Designing a minibinder against a Fusarium ADP-ribosylation factor

The chemical problem at this site is to cover an oily, aromatic patch while satisfying the charged and polar groups around it. The target is an ADP-ribosylation factor from the Fusarium sambucinum species complex, and the binder is a 73-residue helical hairpin.

Target sequence: MPGFFLRDALVAIGLLKADNEPTPLTSLFSNLPSYHRILIAGLHNTVKSTLLQKHLASNVKHVTTFTMFTVCHVDIYRCGNVTFHVMDIGASRPSGFHTMERAFFNQADAVIWVIDANDCDTHVESREELINKVDHKDGMPKDTPLLILANKRDPNDIEAVQKTESFFFDQASSALAARPHAVFGTNIHTGEGLPESFKWLSEMVANRTTHDTRGTESAKVSCQDEVVAILENGTGRKFERENSQ

Starting binder: MREEGEEEEREREYLEKAKMYLEMIRELQQQAIEIHEKEKDPEDKQLVLSEIARFIKYIEKKMKKLEEEFREQ

Predicted structure:
């Protein structure tokens, strides 16, 4: 564990990146037997970009930003067999935003919900947005792990972490409590709490049942036929599969 | 039994939702074409196109459910 604090400190200042230095967080996912999608979401200003840029950065590549209806943005990052989707929730304007947001929750193999533990004025809104995505027929499947990162909360302040857990799981919709879930206090500036939280998440992802209740083909490698169909429908041209060497 | 005005409103709501889903699919298809033409890294291209494909399939399923519900009264 000592090496995590030193590396996290260097990444946290943002000026000491080692492009080829692996992070312990990414190594927790590198041995999974199939592709996985991890959604990182939360209200605007919950430091999700800092988490990615400072603590996942050494093996995480930003690939693209999906833009829907000009205002719904989802950043896609790749790390080996893991894809991170990063989305700010609660900026909905068109009626289709909830549908799009729920689709990302529905398709995720795990969800990381980030809150600012010190910004108490936003906690009710954060909880209600999460419930909107979880407690819905088209939302997050019941067996999908939910990790809450209570950022700016000392991970060793067990009472404060337990209060956050009660706020989300004891005082709100039973749909949140019915799935695998955990709350960790984190300090994204120092990296405290992140290794433990990601270890928990990687174990939950590895231990999922053999049946995918979302009706999706999560972690399947044979998507090329679907990609070709989309391109042909969109252009009217024939496309060949890329060679799968 | 629905009144004639109620059936016209139900049909309008169905068409508006169906149009919204088709617009979402069209935007995703356009982004897929752009990625296919412009992305040079084959692994990144395949990743993004696969994510777009999964999303379009999801929306197509919602459209099919919407049509079935409209026809079932």

The binder's two helices lie across target F66, M68, F69, M100 and F104, with target R37, K61 and R78 nearby. All structures here are models, and every change in binding is computed, with no measurement to confirm it. Each variant is compared with the parent, the best design so far.

The first variant changes Q to K at position 29 and R to G at position 54, and predicted binding is unchanged. Binder K29 rests against target I230. Removing binder R54 relieves a like-charge approach to target R37 but sacrifices a hydrogen bond to target Q107, effects that may cancel.

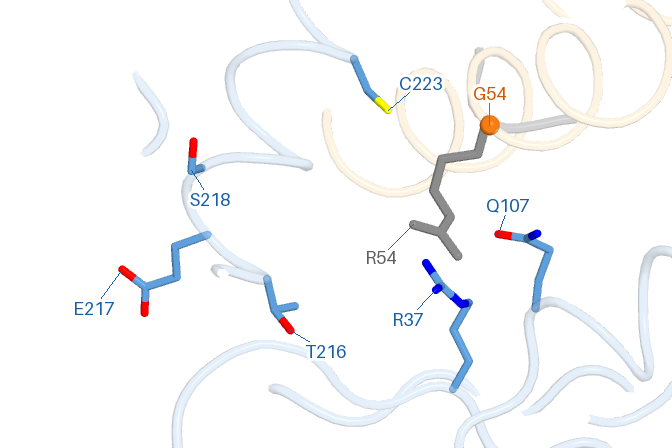
R to G at binder position 54 near target R37, Q107 and C223, with the old side chain gray, the new one orange and target residues blue. Each close-up shows one of several predicted models, with close polar atoms joined by dashes; the discussion ignores those that don't recur across predictions.

Changing E to W at position 27, K to A at 45 and V to T at 48 brings a large predicted loss, with no reliable placement of the binder. In the parent, these residues respectively hydrogen-bond to the target F69 backbone, pair with target E242 and touch target V63, T64 and F66. The responsible mutation cannot be identified.

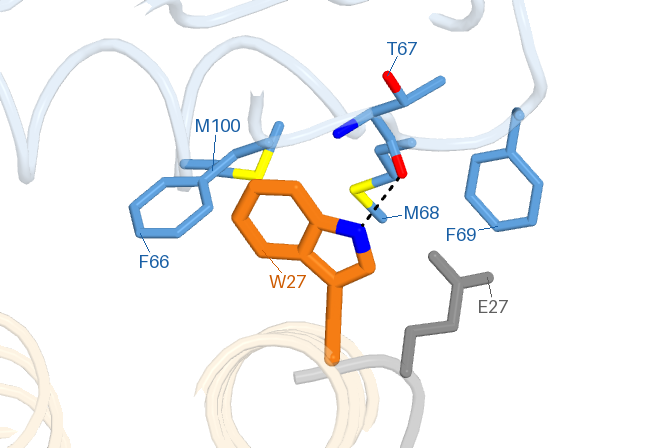
E to W at binder position 27, beside target F66, M68 and F69.

With E to R at position 43, Y to M at 58 and E to D at 69, predicted affinity is lower. Binder R43 turns a salt bridge with target R78 into a likely repulsion. Binder M58 still touches target A103 and N106 but lacks tyrosine's hydrogen bond to the target D138 backbone. Either could contribute, while position 69 had little contact to lose.

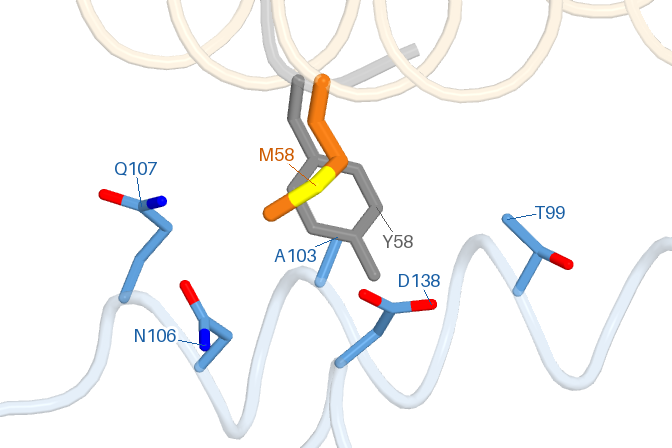
Y to M at binder position 58, near target A103, N106 and D138.

The variant with I to F at position 56 and Y to Q at 58 is expected to be a much weaker binder, and its bound geometry is uncertain. Phenylalanine may be too bulky where binder I56 met target I230, and glutamine offers target A103 less nonpolar surface, but both ideas are conjecture.

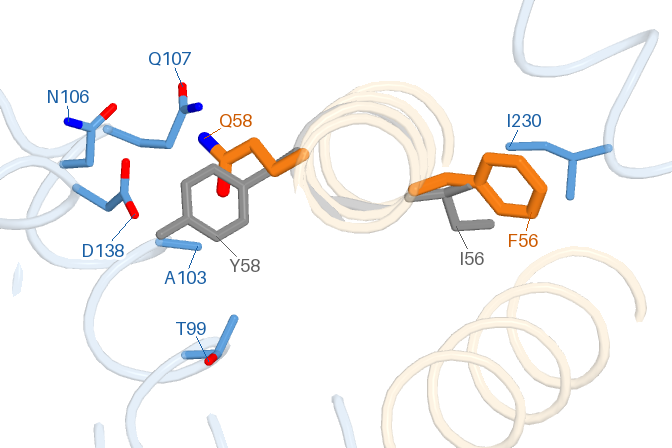
Y to Q at binder position 58 and I to F at 56, with target A103, D138 and I230.

Mutating E to I at position 27 and Y to L at 58 makes predicted binding far weaker, again without a trustworthy complex. Neither new side chain can make its predecessor's hydrogen bond to the target backbone, at F69 and D138 respectively, which may matter.

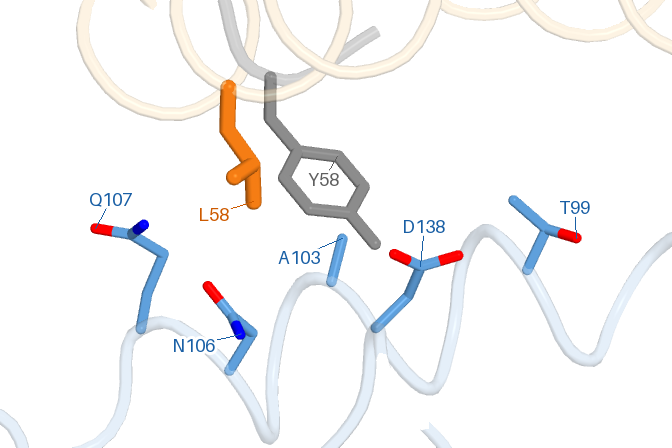
Y to L at binder position 58, near target A103, N106 and D138.

Q to R at position 31 with K to R at 57 leaves predicted affinity about level. Binder R31 keeps the hydrogen bond to the target T67 backbone and adds contact with target F66, while binder R57 preserves the salt bridge to target E226. The chemistry is largely conserved.

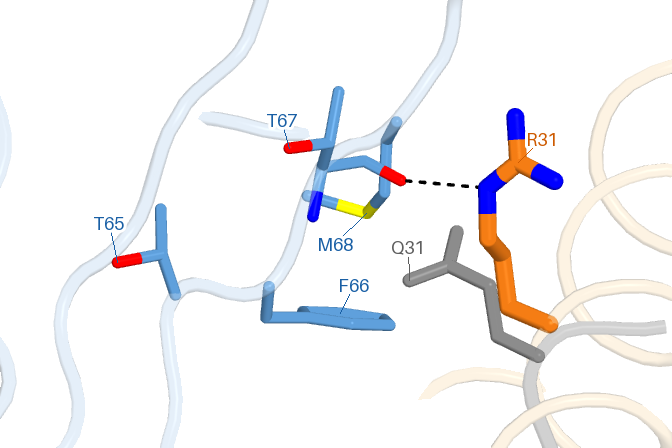
Q to R at binder position 31, beside target F66 and T67.

L to Y at position 47 with R to E at 54 gives a predicted loss. The new contacts look attractive: binder Y47 reaches target Y35 as well as R78, and binder E54 pairs with target R37. However, the hydrogen bond to target Q107 disappears, and binder D44 and V48 lose contact with target V63 and T64, respectively. Perhaps the larger ring disturbs the helix's seating.

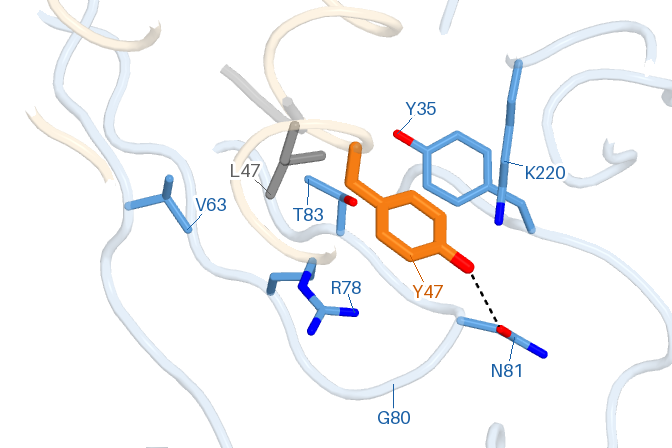
L to Y at binder position 47, near target Y35, V63 and R78.

For H to M at position 36 and D to I at 44, predicted binding is essentially unchanged. Binder M36 retains target F239 but loses L231. Binder I44 stays against target K61 and V63 without the salt bridges to target K61 and R78, suggesting that nonpolar contact can substitute for charge here.

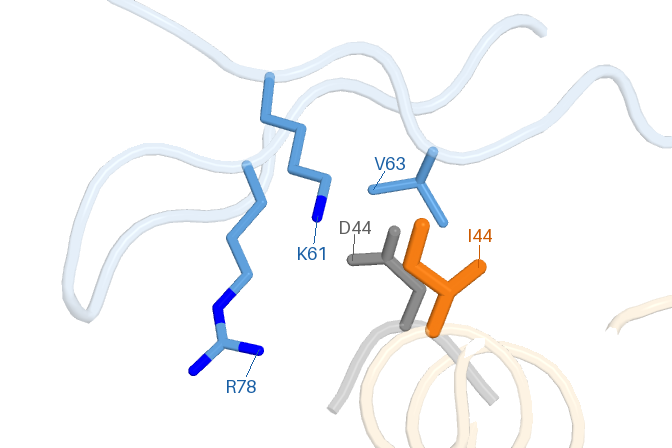
D to I at binder position 44, among target K61, V63 and R78.

D to A at position 44 with F to Y at 55 yields no clear predicted gain or loss. Binder A44 only grazes target V63, whereas binder Y55 gains a hydrogen bond to target H85 and keeps its ring against target A103 and F104. One mutation could be offsetting the other.

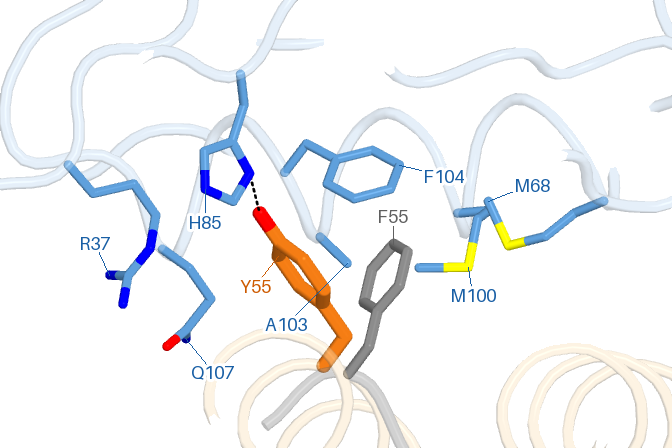
F to Y at binder position 55, near target H85, A103 and F104.

After S to M at position 50 and R to F at 54, predicted affinity holds steady. Binder M50 meets target C223 as serine did, and binder F54 merely brushes target Q107, so the added hydrophobic bulk apparently finds little to cover. The starting design is still the parent.

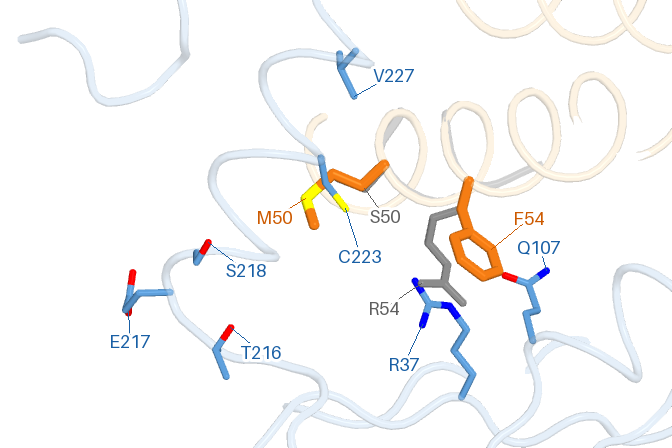
R to F at binder position 54 and S to M at 50, with target R37, Q107 and C223.

Changing K to D at position 45 and E to D at 51 produces a large predicted gain. The shorter binder D51 leaves target F66, keeps its salt bridge to target R37 and adds a hydrogen bond to target H85, plausibly a better fit for a carboxylate. Binder D45 loses the salt bridge to target E242 and finds no stable partner. The contributions cannot be separated, and both mutations pass into the new parent.

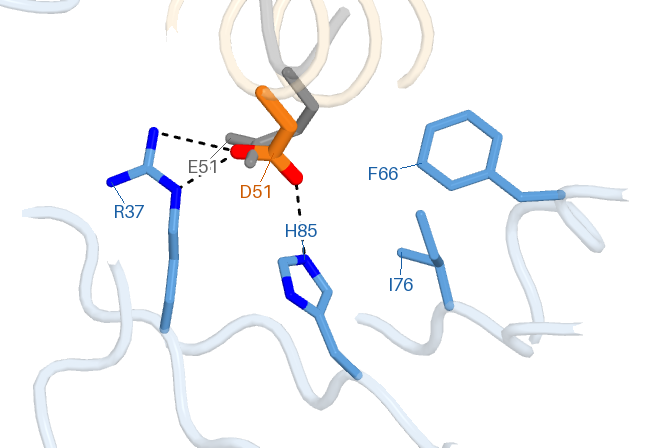
E to D at binder position 51, near target R37, F66 and H85.

With L to G at position 47 and L to A at 49, predicted binding is sharply reduced and the binder's position is in doubt. Binder L47 lay against target Y35 and R78, and binder L49 against target V227. Truncating both removes nonpolar surface, and glycine may also loosen the helix.

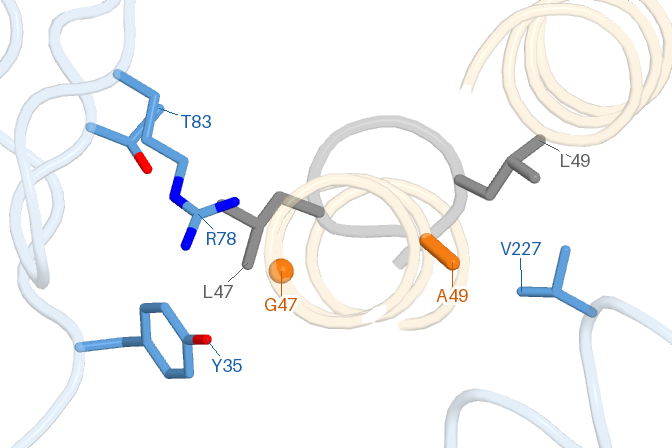
L to G at binder position 47 and L to A at 49, with target Y35, R78 and V227.

Combining R to G at position 54 with F to Y at 55 makes predicted binding stronger. Binder Y55 hydrogen-bonds to target H85 and adds contact with target R37 and M100, while binder G54 removes a positive charge beside target R37. Each mutation appeared earlier in a neutral variant, so the benefit may depend on their pairing or on the new parent. Both are carried forward.

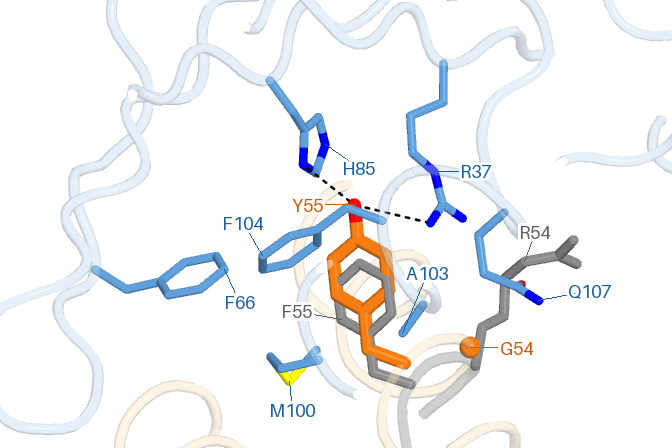
F to Y at binder position 55 and R to G at 54, with target R37, H85 and Q107.

For M to F at position 24, L to F at 28 and D to L at 44, predicted affinity is higher. Binder F24 keeps target M68, F69, F97 and M100 and adds G96. Binder F28 retains target F66 and M68 and trades M100 for F104. Binder L44 gives up its salt bridges to lie against target V63 and R78. Fuller coverage of nonpolar surface is a likely explanation, though no mutation is isolated. All three join the parent.

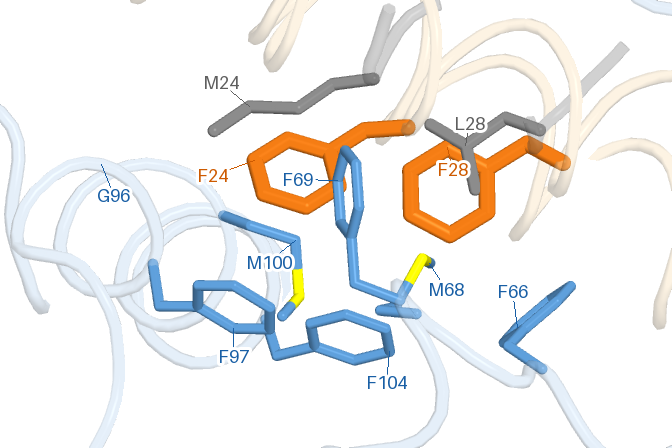
M to F at binder position 24 and L to F at 28, against target F66, M68, F69, F97 and F104.

Y to K at position 58 with K to Q at 65 leaves predicted binding about the same, and the parent is retained. Binder K58 loses target T99, R102 and D138 but keeps A103 and N106 and hydrogen-bonds to target Q107. Binder Q65 sheds both a salt bridge to target D138 and a like-charge approach to target K137. Tyrosine at 58 thus seems replaceable, at least in this background.

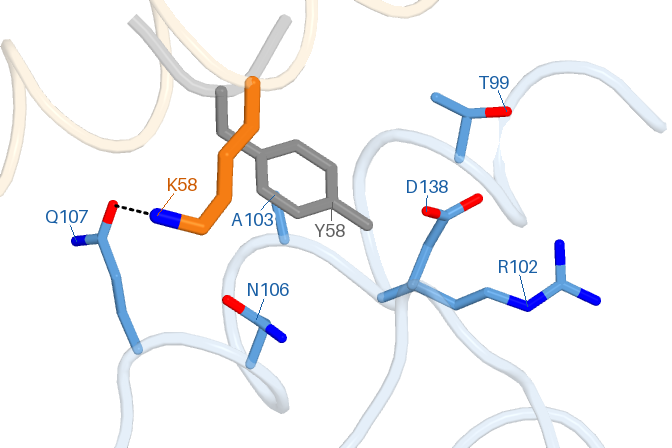
Y to K at binder position 58, near target A103, N106, Q107 and D138.

That parent is the best design overall, with a confidently modelled interface and much stronger predicted binding than the start. It carries binder F24, F28, L44, D45, D51, G54 and Y55.

Final binder: MREEGEEEEREREYLEKAKMYLEFIREFQQQAIEIHEKEKDPELDQLVLSDIAGYIKYIEKKMKKLEEEFREQ

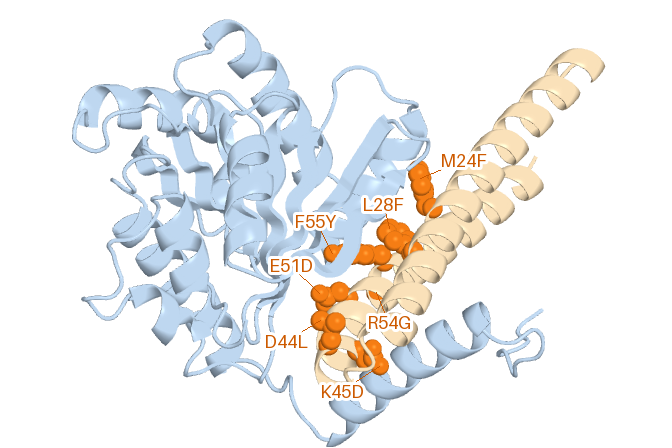
The final complex, with the target pale blue, the binder pale orange and side chains that differ from the start as orange spheres.

For this target, the predictions favor aromatic rings at binder positions 24 and 28 over the patch around target F66, M68 and F69. At the polar edge they favor a short acid at binder 51 and tyrosine at 55, both engaging target R37 and H85, with glycine at 54. Aspartate at binder 45 accompanies the largest predicted gain, although contacts do not explain its role. Binder 44 needs no charge and accepts leucine. The models also support keeping aliphatic residues at binder 47, 48, 49 and 56, and an acid at 43 facing target R78.

The predictions argue against positive charge beside target R78, truncating both binder L47 and L49, and nonpolar replacements for binder E27. At binder 58, tyrosine or lysine, each able to donate a hydrogen bond, looks the safer choice. Because every variant combines mutations, these preferences are firmer for the combinations than for any single residue.